User: The target is a bacterial GST N-terminal domain-containing protein: MTIDLYYWPTPNGWKVSIMLEETETPYNLIPVNITAGDQFQPEYLKISPNNKMPAIVDPNGPNGNPISIFESGAILLYLAEKTSSFIPENPSDRYTVIQWLMFQMGGLGPMLGQAHHFRQYAPEKIPYAIERYTNEASRLYGVLNGNPI

The starting design is a 70-residue minibinder: GLSEKEYREVMALIILAMLQNNPKADESTIKEAVRKLAKGEISVEELAEEVFSEEEVKILLGFEKRIKKL

The two are predicted to dock like this:
């Protein structure tokens, strides 16, 4: 039985597909077309209640039981454990990797997305929103660069 | 400290997160470049200069130095 990857071509989806390919883990790619509203179908919501991609179903999960997982970060941690890759065994190094994973999941990814949305897609310019999210994006870039402000 | 494979995978993760700010990224090109980075077939600089602004490249190279020291 092969892992099912519920997918749309976005950077979050690419994180999971690249890891599956890198670990040589067989998978079935199942498109969830967000422009058609497929993410809201009841069968998908059972797997991904947040109506987002990616999500997986592994028929050979813990104790040989099926498991479904949503959130790209959770999927990466699951696959790392299953394949003994990506995540170091040494506890100090392990949490170094996990802290940067959580940083991108909760900070860098969402806040860059918000900054981009208000600069580029918002139906009108809202100066406070643009400034707020641009400042947060700059702060997060400073953390990456090693010069936090 | 992180192995070379482990740090490259962290770099790939950050690069993919930063693409949230780049709506014109071509899927097949980016996936292949990130896959090559994870395998050590190209450098962070090579990937970043094709996709990101000068400021973003500088940020990524700074992060690479930081994570390599761990």
């Amino acid at each position: 039985m092969t892992i099912d990857l519920y997918y749309w071509p976005t950077p979050n989806g690419w994180k999971v597909s690249i890891m599956l390919e890198e670990t040589e883990t067989p998978y079935n790619l199942i498109p969830v077309n967000i422009t058609a509203g497929d993410q809201f179908q009841p069968e998908y919501l059972k797997i991904s209640p947040n109506n987002k991609m990616p999500a997986i179903v592994d028929p050979n999960g813990p104790n040989g039981n099926p498991i479904s997982i949503f959130e790209s970060g959770a999927i990466l941690l699951y696959l790392a454990e299953k394949t003994s890759s990506f995540i170091p065994e040494n506890p100090s190094d392990r949490y170094t990797v996990i802290q940067w994973l959580m940083f991108q999941m909760g900070g860098l990814g969402p806040m860059l997305g918000q900054a981009h949305h208000f600069r580029q897609y918002a139906p009108e310019k809202i100066p406070y929103a643009i400034e707020r999210y641009t400042n947060e994006a700059s702060r997060l870039y400073g953390v990456l660069n090693g010069n936090p402000i | 400290g992180l192995s070379e494979k482990e740090y490259r995978e962290v770099m790939a993760l950050i690069i993919l997160a930063m693409l949230q700010n780049n709506p014109k990224a071509d899927e097949s090109t980016i996936k292949e470049a990130v896959r090559k980075l994870a395998k050590g077939e190209i450098s962070v600089e090579e990937l970043a200069e094709e996709v990101f602004s000068e400021e973003e490249v500088k940020i990524l190279l700074g992060f690479e130095k930081r994570i390599k020291k761990l």

How does it sit?

Reply: Binder helix 1 lies across the target, with L13, L16 and A17 reaching toward target K15, Q104 and L108. Helix 2 covers target W14 and I18, while helix 4 sets I59 and F63 among target W100, Y141 and L144. Every structure and effect here is predicted; none is measured. Each mutant is compared with the parent, the best design so far.

User: What does V10L/A25F/I59F do?

Reply: It is predicted to weaken binding greatly. V10 originally touches target V97, and I59 target Y141 and L144. Larger side chains may crowd these sites, but the mutant cannot be placed reliably.

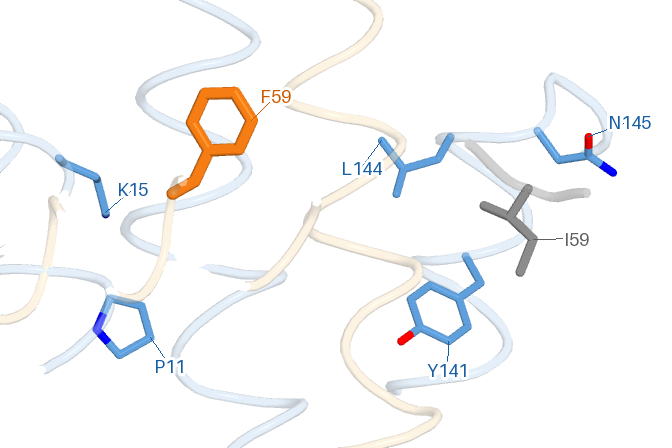
I59F overlaid on the parent's pose near target Y141 and L144, with the old side chain gray, the new orange and target residues blue. The close-ups each come from a single predicted structure, whose polar contacts are dashed; the text counts only contacts that most of the models share.

User: And L16F/Q20S/N21Y?

Reply: The calculation strongly disfavors it. F16 and S20 reach target P11, while Y21 trades a hydrogen bond to target R119 for packing around L112. Binder L19 loses target P11 and W14, perhaps displaced by F16.

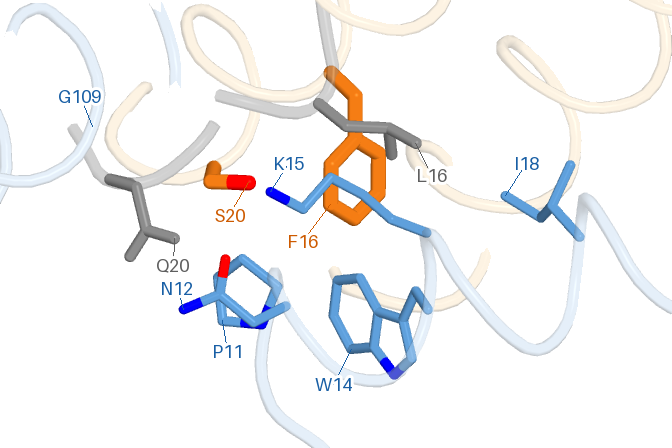
L16F/Q20S near target P11, W14, K15 and G109.

User: What about Q20S alone?

Reply: It is predicted to weaken binding. The side chain exchanges target G109 for L112, suggesting that glutamine's longer reach suits this spot.

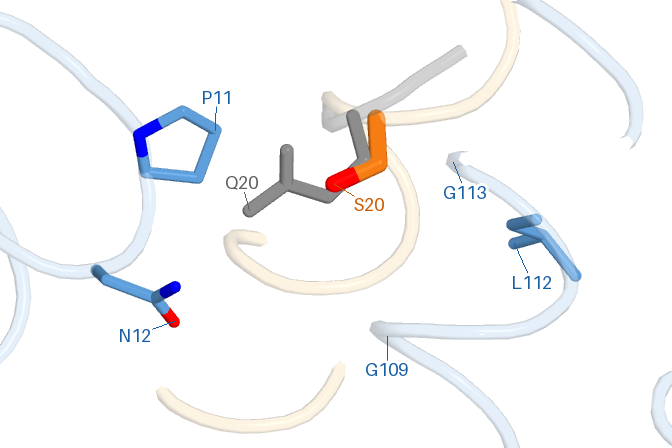
Q20S near target G109 and L112.

User: How does E27Q/F63D/L70I fare?

Reply: It is predicted to be very damaging. Q27 gains a hydrogen bond to target S17, but D63 abandons target W100 and L144, and the binder shifts. A carboxylate probably suits that hydrophobic patch poorly. Position 70 stays unengaged.

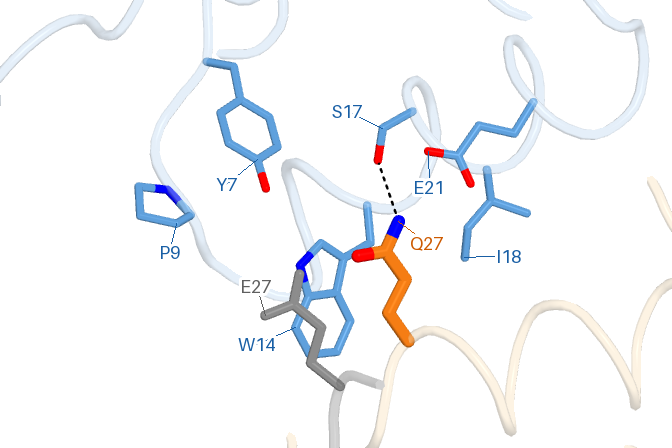
E27Q near target W14, S17 and I18.

User: E6I/R35I?

Reply: The pair is predicted to be neutral, so the parent stays. I6 adds target F86 and I35 reaches target I18, possibly offset by binder G1 losing its hydrogen bond to target D93.

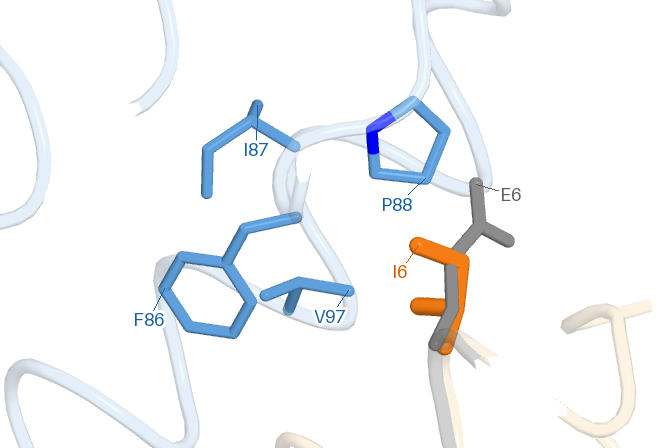
E6I near target F86 and P88.

User: What about L19V/K58E?

Reply: It is predicted to strengthen binding and becomes the parent. The smaller V19 keeps target P11 and swaps W14 for K15, while position 58 still only grazes target N145. The binder resettles, bringing E9 into a hydrogen bond with target F86's backbone and A12 against that residue. Neither mutation can be credited alone.

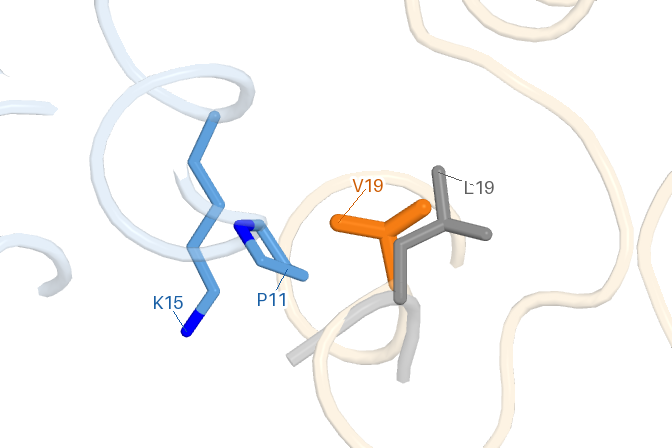
L19V near target P11 and K15, with the old binder overlaid on the new pose.

User: F63R/L70P?

Reply: This is predicted to be highly deleterious. R63 loses target W100 and L144, P70 loses target T96, and binder I59 also disengages as the pose moves. Like aspartate, arginine seems a poor substitute for the ring at 63.

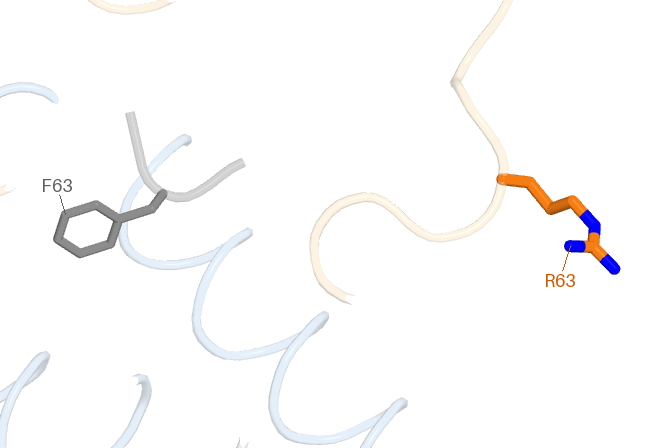
F63R, with the old binder overlaid on the new pose and no target residue close enough to draw.

User: And F63Y?

Reply: It is predicted to be beneficial and is carried forward. Tyrosine retains target W100 and L144, adds F103 and Q104, and hydrogen-bonds to Q104. The likely advantage is a ring that preserves hydrophobic packing while its hydroxyl finds a polar partner.

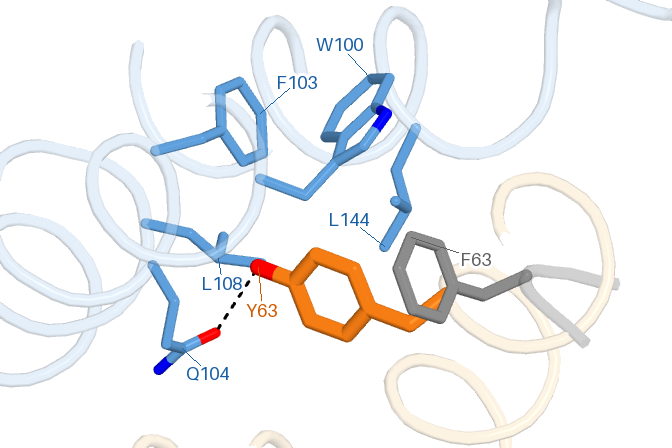
F63Y among target W100, F103, Q104 and L144.

User: What does E6Y/L13M do?

Reply: It is strongly disfavored by the calculation. Y6 gives up target P88 and a hydrogen bond to E89's backbone. M13 moves from target L76 to W14 and K15 as the binder shifts. Either loss could matter.

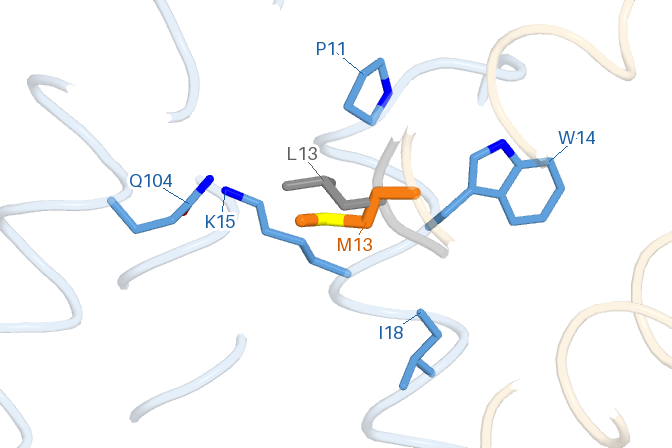
L13M near target W14 and K15, with the old binder overlaid on the new pose.

User: R35W?

Reply: It is predicted to weaken binding sharply. R35 lies against target E22 in the parent, whereas the mutant has no dependable pose. Since isoleucine appears tolerated in an earlier pair, bulk may matter more than lost charge.

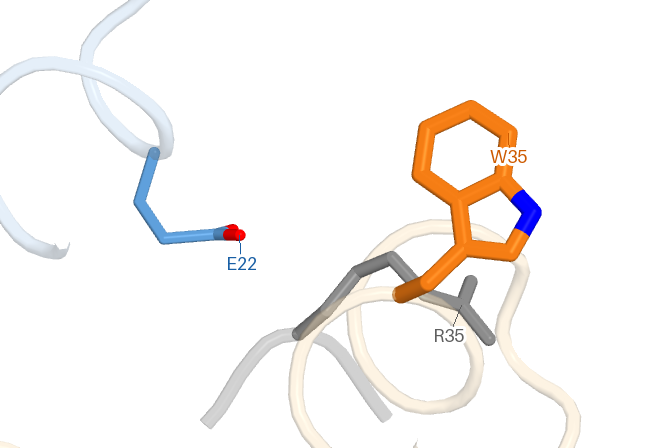
R35W overlaid on the parent's pose beside target E22.

User: How about N21Q/L70P?

Reply: It is predicted to be very damaging. Previously unengaged, position 21 gains a hydrogen bond to target G113's backbone, but P70 loses target D93 and T96, and the binder moves. Both mutants containing P70 fare badly, though neither isolates it.

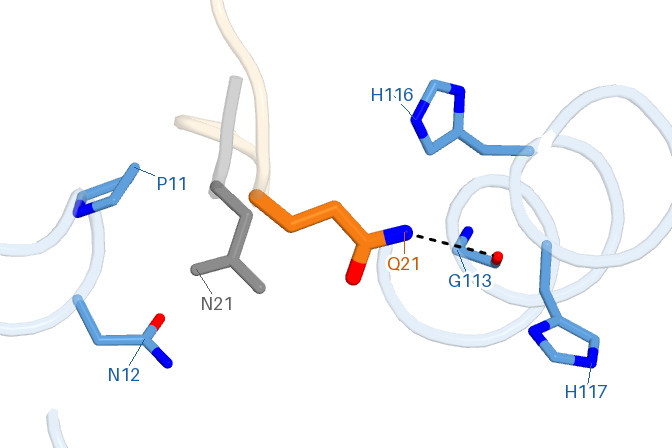
N21Q near target G113 and H116.

User: And V19L/A38R/G62A?

Reply: The calculation favors it, making it the parent. R38 keeps target F86 and adds a salt bridge and backbone hydrogen bond to target E22. A62's methyl rests on target L144, which glycine hardly reaches, and the restored L19 regains target W14. Any of these could contribute.

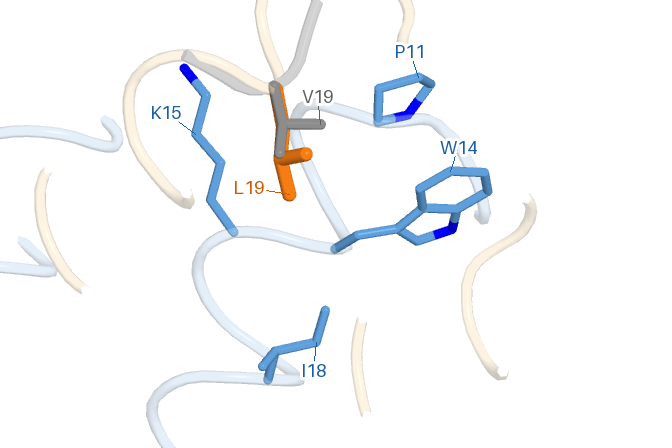
V19L near target P11, W14 and K15.

User: V10T/R35K/I59V?

Reply: It is predicted to be tolerated, without gain, and is not kept. T10 retains target V97 but loses P88, K35 forms a salt bridge with target E22, and the smaller V59 still meets target L108 and Y141.

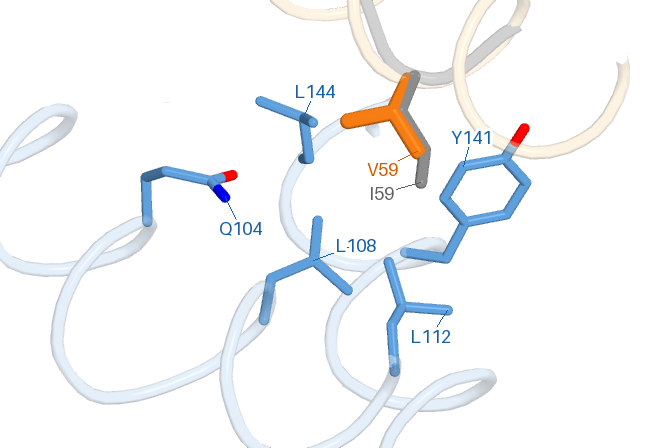
I59V near target L108 and Y141.

User: What about K31D/R35N/Y63H?

Reply: It is predicted to be highly deleterious. No reliable pose emerges, so explanations are tentative. K31 lies against target I18 and E21, where aspartate could be repelled, and histidine may fill the patch at target W100 less well than tyrosine.

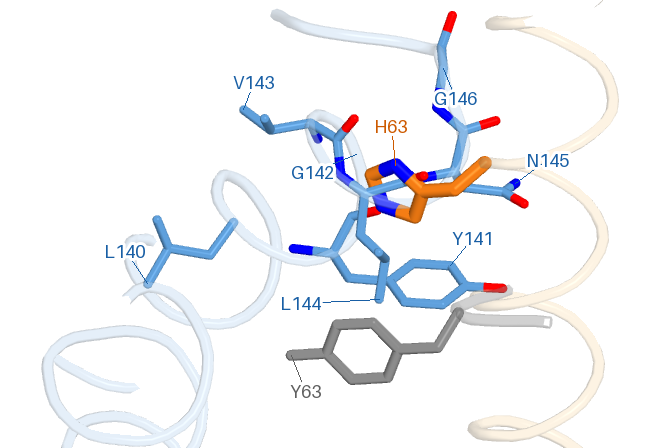
Y63H overlaid on the parent's pose near target Y141 and L144.

User: N22E?

Reply: It is predicted to be neutral, leaving the parent unchanged. This binder loop position only brushes target P11, and glutamate adds just a glancing contact with target Y121, consistent with a peripheral role.

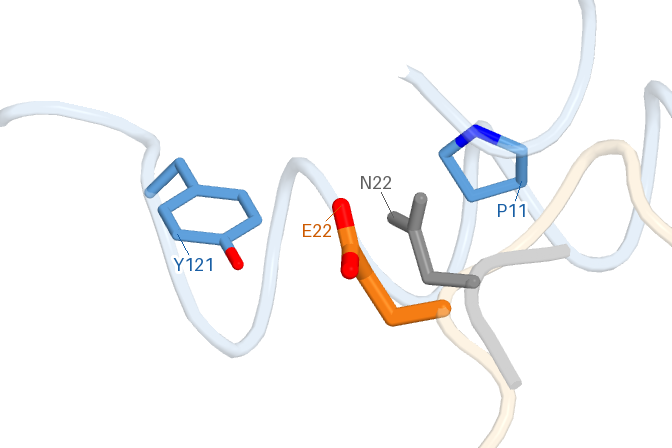
N22E near target P11 and Y121.

User: And A12Y/R38F/L70H?

Reply: The calculation strongly disfavors it. Y12 gains contacts with target I18, M19 and E22, but F38 forfeits the salt bridge and hydrogen bond to target E22, and H70 loses target D93. Extra aromatic packing apparently cannot compensate.

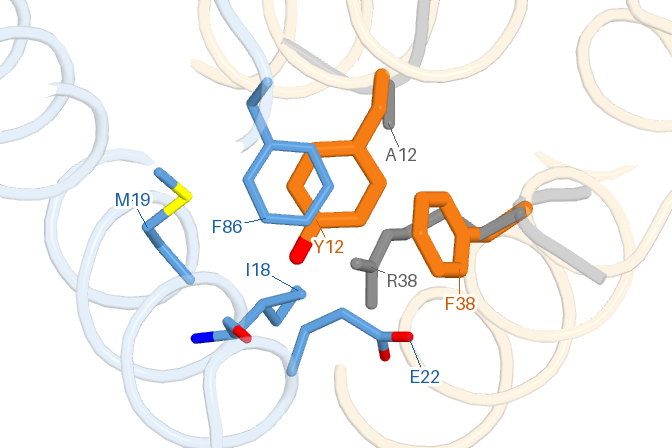
A12Y/R38F near target M19, E22 and F86.

User: Which design is best overall?

Reply: The one carrying A38R/K58E/G62A/F63Y, predicted to bind far more strongly than the start: GLSEKEYREVMALIILAMLQNNPKADESTIKEAVRKLRKGEISVEELAEEVFSEEEVEILLAYEKRIKKL

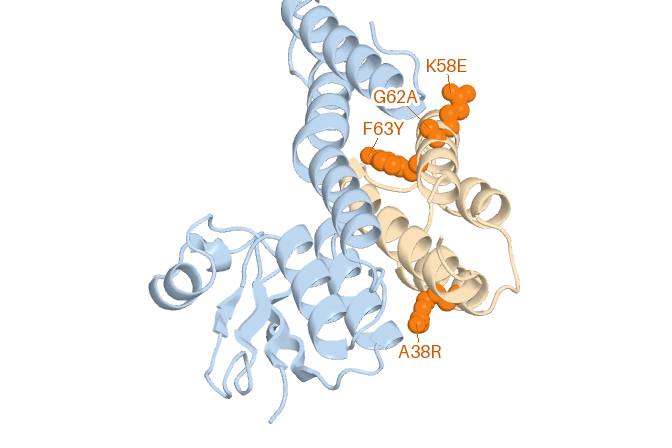
The final complex, with the target pale blue, the binder pale orange and side chains that differ from the start as orange spheres.

User: What does this target want from a binder?

Reply: The predictions favor aliphatic side chains at binder 10, 13, 16, 19, 30 and 34, covering target W14, I18, L76 and V97, with glutamine preferred to serine at 20. On helix 4, they favor compact hydrophobic residues at 59 and 62 and, most clearly, tyrosine at 63, packing against target W100 and hydrogen-bonding to Q104. Binder R38 facing target E22 and binder L70 beside target T96 also look useful, though that evidence comes from combined mutations.

The calculation disfavors tryptophan at binder 35, and combinations that put a charge at 63, proline at 70 or phenylalanine at 38 or 59. New contacts alone are a poor guide, especially when existing ones are lost.